Designing a minibinder against GlnK1

The binder covers one face of a beta sheet in the nitrogen regulatory protein GlnK1, along with an exposed strand edge and a neighboring helical stretch. This surface mixes nonpolar side chains with a few charged ones. All structures and outcomes described here come from computation, and none has been measured.

Target sequence: MVAMKYVIAMIRPERLDAVKRELQKIEVSRLTVSSVSGYGAQKGYMEIYRAMEYDANLLEKIKIEIAVNDEFLEPTIEAIKTGAKGSDGYVGSGKIFVLPLENVIRIRTNETGPEAI

Starting binder, 73 residues: MLQVPYIEDGKQYFQDVDPDNKEEVRKAIEKLIRDVEREGIEYDIFLSNDSREILAFFKDKNGKSWHVRQYAN

Each step makes one or more replacements in the reference, meaning the best design so far.

Step 1. Binder Glu53 forms a salt bridge with target Lys63, and binder Phe57 rests against target Phe97. How does predicted affinity change with E53W and F57T together?

Result: It falls sharply, and the binder has no reliable predicted placement. Losing either the charge pair or the aromatic contact could be responsible. The starting design remains the reference.

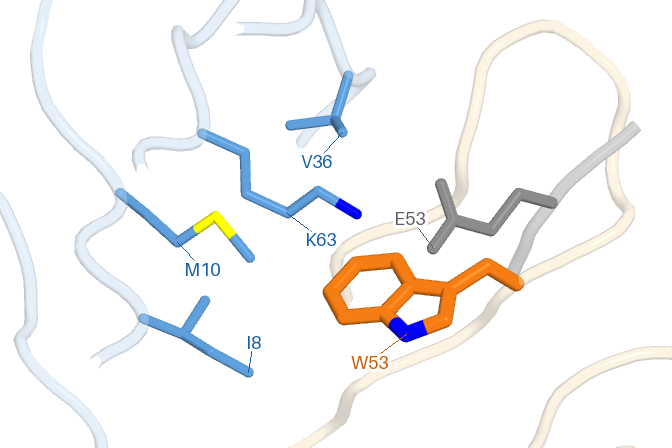
E53W, with the old side chain in gray, the new one in orange, and target Ile8, Met10, Val36 and Lys63 in blue. Only one of the repeated predictions is pictured each time, with dashes for its possible hydrogen bonds; the text counts only contacts that most of the models share.

Step 2. Binder Phe46, in strand 3, lies against target Met10, Val36, Gly38 and Phe97. Is F46Y likely to harm binding?

Result: No, it is predicted to be beneficial, and F46Y is carried forward. Tyrosine touches the same four residues. Its added hydroxyl presumably matters, but the contacts do not show how.

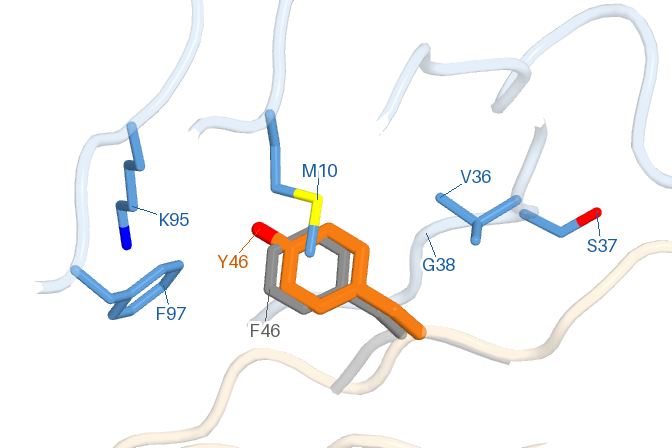
F46Y beside target Met10, Val36, Gly38 and Phe97.

Step 3. Binder Asp44, also in strand 3, touches target Phe97 and forms a salt bridge with target Lys95. Is D44Y harmful or helpful?

Result: Neither, by the prediction, so the reference stays. Tyrosine touches both residues without the salt bridge, and binder Tyr43 loses contact with target Tyr39. Packing by the new ring may offset these losses.

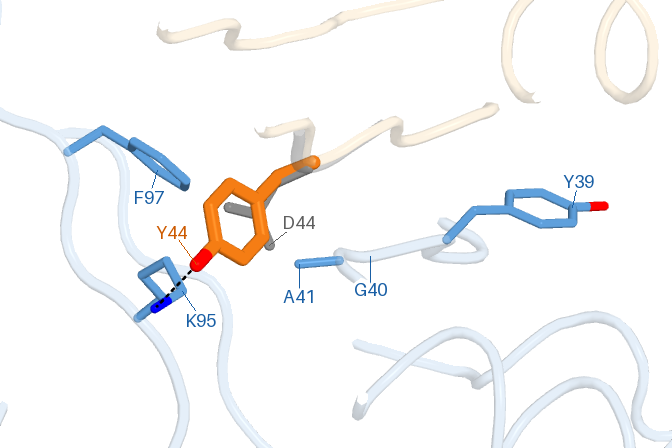
D44Y near target Tyr39, Lys95 and Phe97.

Step 4. Binder Arg69, in strand 5, pairs with target Glu65 but also sits near the like charge of target Lys63. What does R69N do to predicted affinity?

Result: Predicted affinity falls, and arginine is kept. The shorter, neutral asparagine makes no lasting target contact, suggesting that the salt bridge is worth more than the nearby repulsion costs.

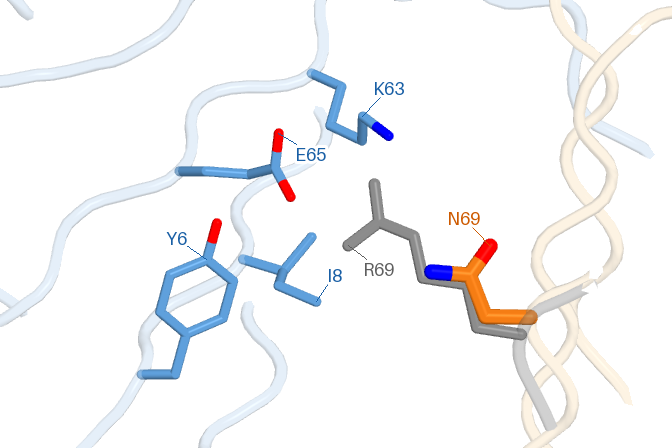
R69N with target Tyr6, Ile8, Lys63 and Glu65.

Step 5. Binder Tyr46 covers target Met10, Val36, Gly38 and Phe97, while binder His67, in strand 5, touches target Leu99. Are Y46K and H67L together likely to harm binding?

Result: Yes, they are predicted to be very harmful, and neither is kept. No dependable bound arrangement emerges. Putting a charge on a largely nonpolar patch is a plausible cause, although H67L may contribute.

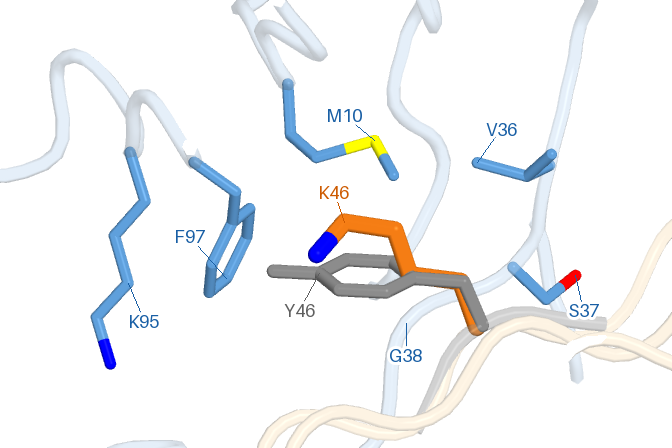
Y46K laid onto the earlier design's pose, near target Met10, Val36, Gly38 and Phe97.

Step 6. Isoleucine is a nonpolar, branched alternative to binder Tyr46 on that same patch. Is Y46I harmful or helpful?

Result: Very harmful, according to the prediction, so tyrosine stays. Isoleucine reaches target Met10 and Val36 but misses Gly38 and Phe97. Binder Phe57 gains contact with target Leu99, while binder Tyr43 loses target Tyr39. Spanning the patch seems to take a ring.

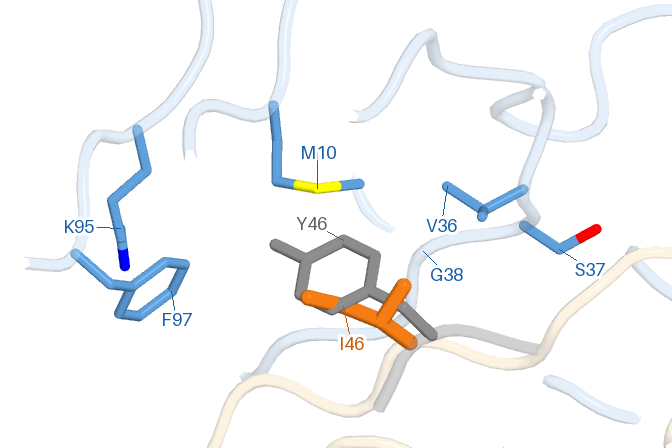
Y46I facing target Met10, Val36, Gly38 and Phe97.

Step 7. Binder Gln15, in strand 2, has no consistent contact with the target. How does predicted affinity respond to Q15V?

Result: It rises, and Q15V joins the reference. Valine also stays off the target, so contacts do not explain the gain. Its preference for beta strands may stabilize the binder's own fold.

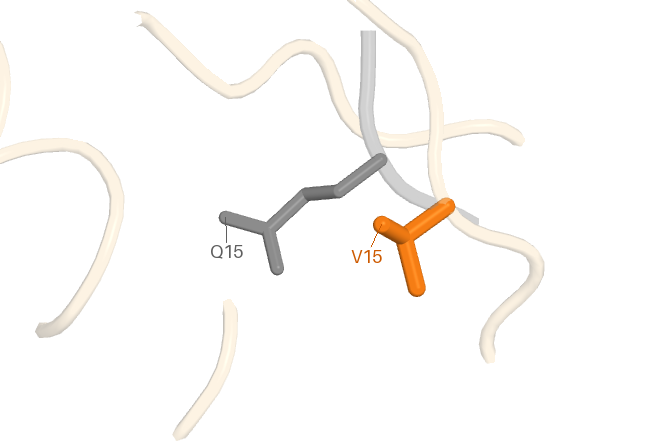
Q15V, with no target residue close enough to draw.

Step 8. Binder Glu8, in strand 1, makes no lasting target contact, and binder Glu30, in helix 1, only grazes target Met52. Are E8Y and E30L together likely to harm binding?

Result: No, a benefit is predicted, and both are carried forward. Binder Tyr8 stays off the target, while Leu30 nestles against target Tyr45, Tyr49 and Met52. Binder Ile33 gains target Tyr45 and Ile48, and binder Arg34 also meets that Tyr45. Broader nonpolar packing probably helps, though this step cannot separate the two replacements.

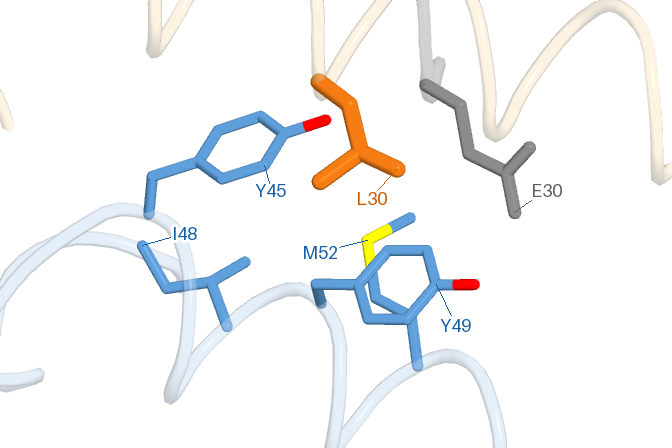
E30L among target Tyr45, Ile48, Tyr49 and Met52.

Step 9. Binder Leu30 now touches target Tyr45, Tyr49 and Met52. Is the reversal L30E harmful or helpful?

Result: Strongly harmful, in the model, and leucine is retained. Glutamate holds no steady contact. Binder Arg26 and Ile29 lose target Met52, and binder Ile33 trades target Tyr45 for Tyr39. Because binder Tyr8 is still present, this isolates the value of Leu30, which likely anchors the helix on a nonpolar surface.

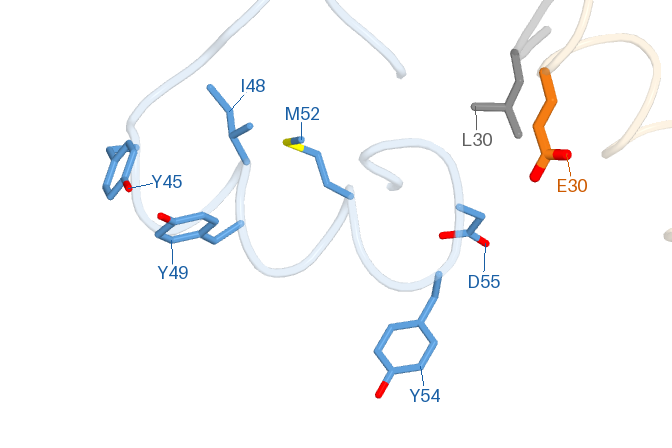
L30E near target Tyr45, Ile48, Tyr49 and Met52.

Step 10. Binder Tyr46 still sits on target Met10, Val36, Gly38 and Phe97. What happens to predicted affinity when Y46F removes its hydroxyl?

Result: It drops steeply, and the reference stands. Phenylalanine touches the same residues, leaving the loss unexplained, but the preference for tyrosine now appears in two different backgrounds.

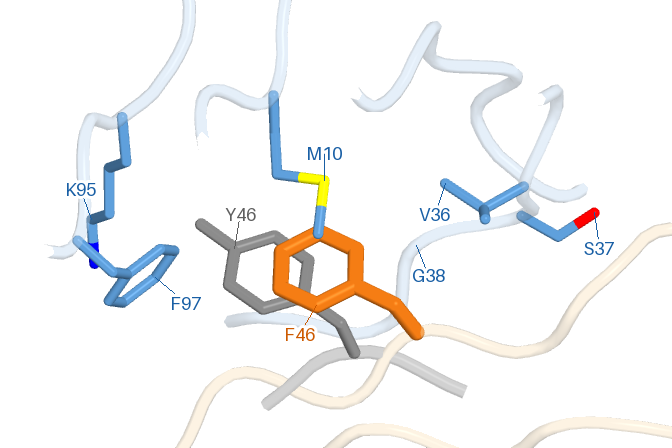
Y46F against target Met10, Val36, Gly38 and Phe97.

Step 11. Binder Tyr43, in strand 3, leans on target Tyr39, Gly40 and Ile48. Is Y43A likely to harm binding?

Result: No, it is predicted to help, and Y43A enters the reference. Alanine gives up that packing and makes a backbone hydrogen bond with target Ala41, a bond also seen in the starting design. Less bulk may let the two backbones settle together.

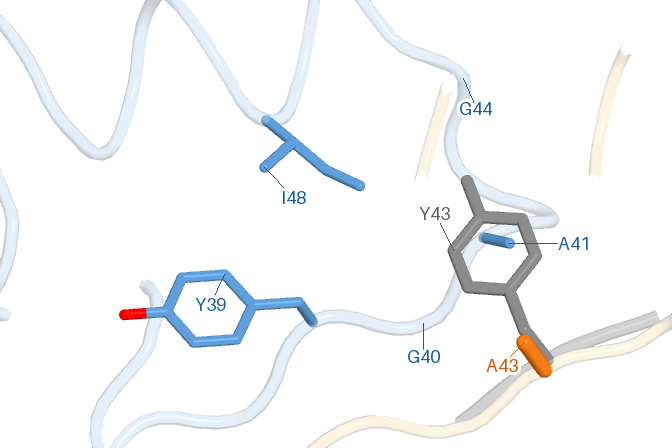
Y43A beside target Tyr39, Gly40, Ala41 and Ile48.

Step 12. Binder Glu37, in helix 1, touches target Gly44 and Tyr45 and hydrogen bonds to the latter's backbone. Is E37K harmful or helpful?

Result: Very harmful, as computed, so glutamate stays. Lysine merely brushes target Met46. Binder Leu30 loses target Tyr45 and Tyr49, and binder Ile33 also loses that Tyr45. Unlike lysine, a carboxylate can accept a hydrogen bond from a backbone amide, which may hold the helices in register.

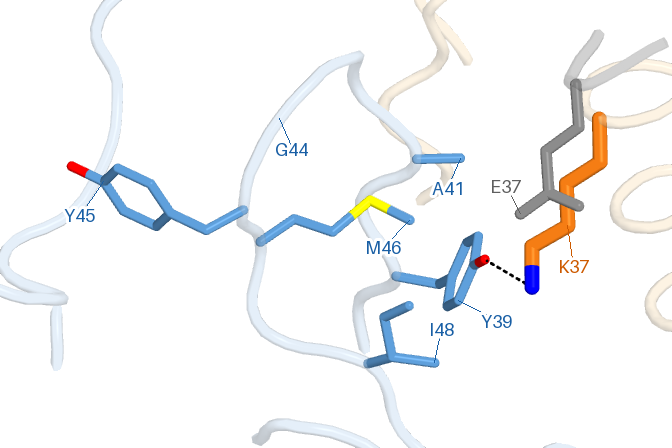
E37K with target Gly44, Tyr45 and Met46.

Step 13. Binder Ser48, in a loop, lightly touches target Ser35 and Val36. How does S48Y change predicted affinity?

Result: It falls a long way, and serine is kept. The model cannot place the binder with confidence. A large ring may not fit so near the paired strands.

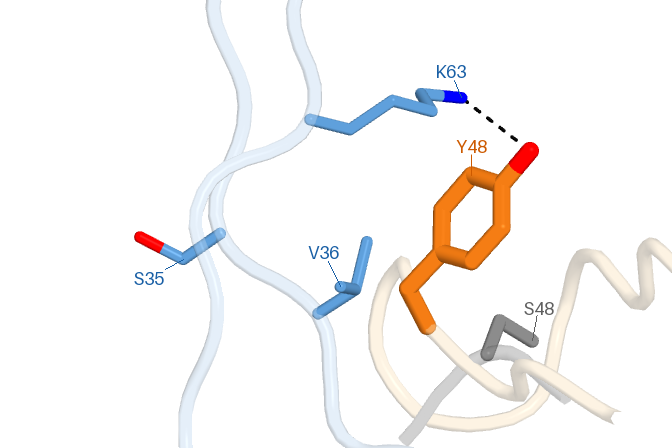
S48Y near target Ser35, Val36 and Lys63.

Step 14. Binder Ala43 shares a backbone hydrogen bond with target Ala41. Is A43L likely to harm binding?

Result: Yes, harm is predicted, and alanine remains. Leucine keeps the hydrogen bond, so that bond alone cannot explain alanine's advantage. With both tyrosine and leucine faring worse, small size seems to be what suits this position.

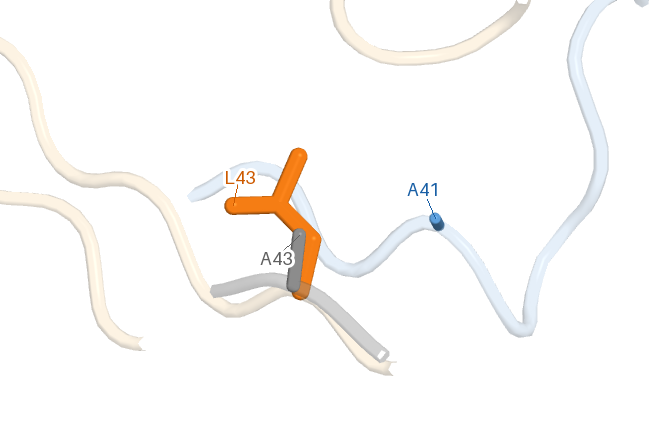
A43L next to target Ala41.

Step 15. Binder Arg26, in helix 1, lies against target Met52. Is R26M harmful or helpful?

Result: Neither, apparently, as predicted binding is about the same and the reference is unchanged. Methionine keeps the contact, which may depend more on a long, flexible side chain than on charge.

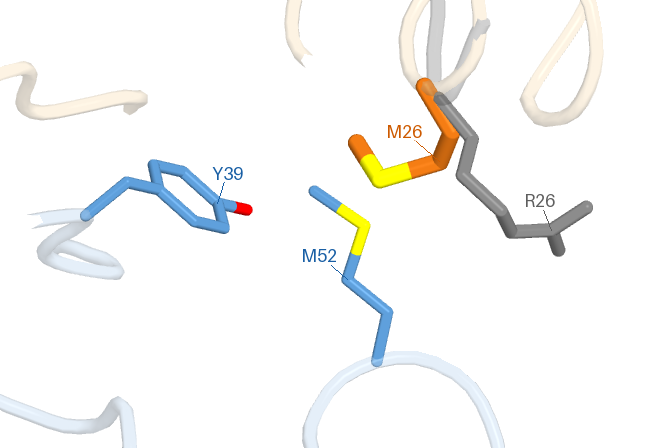
R26M with target Tyr39 and Met52.

Step 16. Binder Glu53, in strand 4, still pairs with target Lys63. What does E53W alone do to predicted affinity?

Result: Predicted affinity falls sharply, with no trustworthy placement, and glutamate stays. The lost salt bridge, the added bulk or both may be responsible. E53W could therefore account for step 1, leaving the effect of F57T unknown.

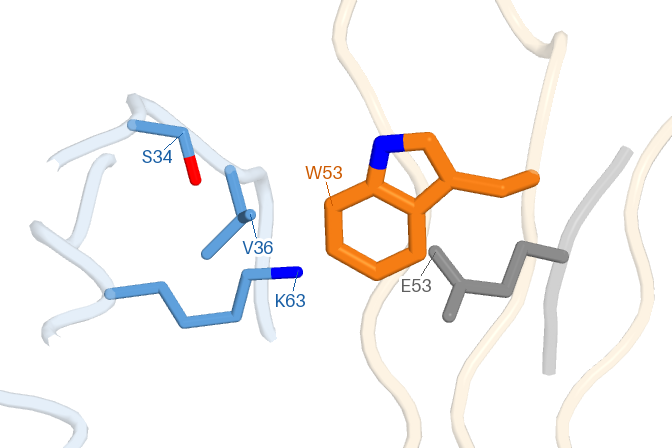
E53W beside target Ser34, Val36 and Lys63.

Step 17. Binder Ile33, in helix 1, contacts target Ala41, Tyr45 and Ile48, and binder Arg69 pairs with target Glu65 near Lys63. Are I33L and R69Y together likely to harm binding?

Result: Yes, severe harm is predicted, and neither is kept. The bound arrangement becomes uncertain. Losing the salt bridge would fit step 4, but the reshaped helix side chain may matter too.

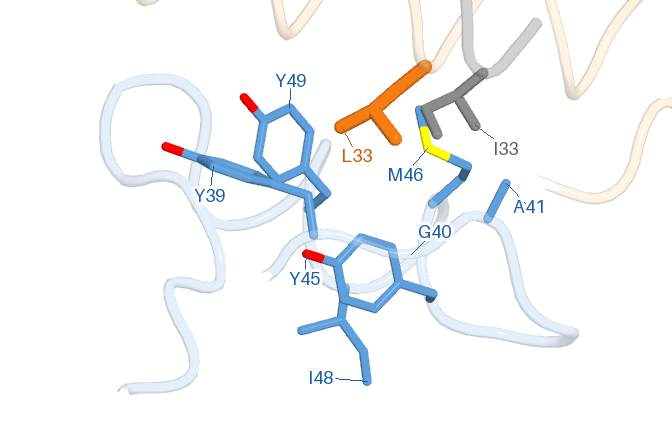
I33L among target Ala41, Tyr45, Ile48 and Tyr49.

Step 18. Binder Ile33 has those same partners, and binder Phe57, in strand 4, meets target Phe97. Is combining I33L with F57V harmful or helpful?

Result: Very harmful, by the prediction, again without a reliable placement, so the reference stands. I33L is common to this pair and the previous one but is never tested alone. Removing the aromatic ring could also explain this loss.

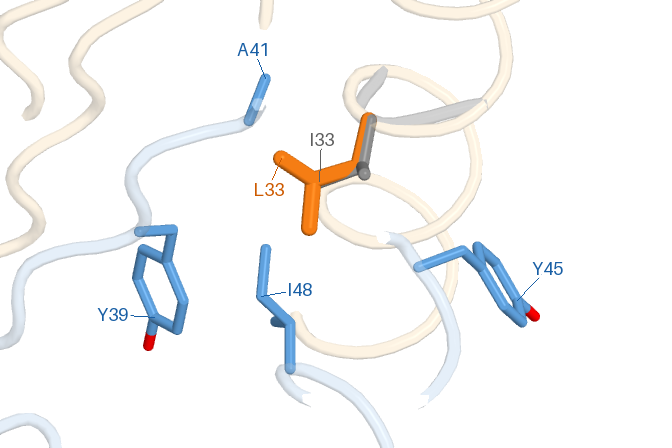
I33L laid onto the earlier design's pose, near target Tyr39, Ala41, Tyr45 and Ile48.

The best design is the reference set in step 11. It carries E8Y, Q15V, E30L, Y43A and F46Y, has a confidently modelled interface, and is predicted to bind far better than the start.

Final sequence: MLQVPYIYDGKQYFVDVDPDNKEEVRKAILKLIRDVEREGIEADIYLSNDSREILAFFKDKNGKSWHVRQYAN

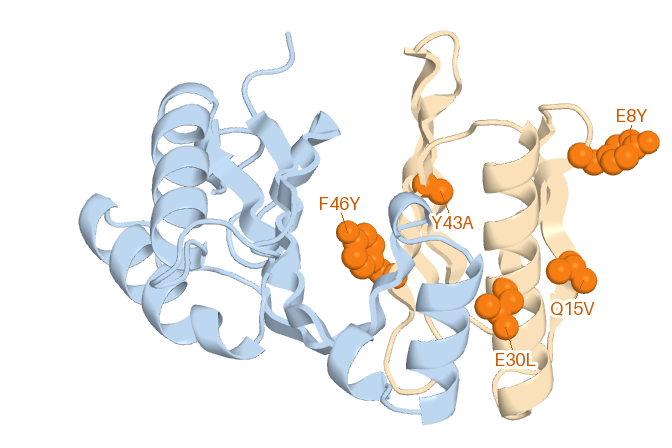
The whole final complex, with the target in pale blue, the binder in pale orange and side chains that differ from the start as orange spheres.

Against this target, the predictions favor a binder strand that extends the sheet, with the backbones of binder Ala43, Ile45 and Leu47 bonding to target Ala41, Tyr39 and Ser37. They prefer a small side chain at binder position 43 and tyrosine at 46, over target Met10, Val36, Gly38 and Phe97. On the binder helix, they favor nonpolar Leu30 against target Tyr45, Tyr49 and Met52, and Glu37 bonding to the target backbone. Away from the interface, they favor binder Val15.

Charge pairs from binder Glu53 to target Lys63 and from binder Arg69 to target Glu65 appear worth keeping, whereas binder positions 26 and 44 each tolerate the one alternative tried. Binder Ile33, Phe57 and His67 supply packing, though their separate importance is untested. In the binder, the predictions argue against glutamate at 30, lysine at 37, bulk at 43, 48 or 53, and losing either the ring or the hydroxyl at 46.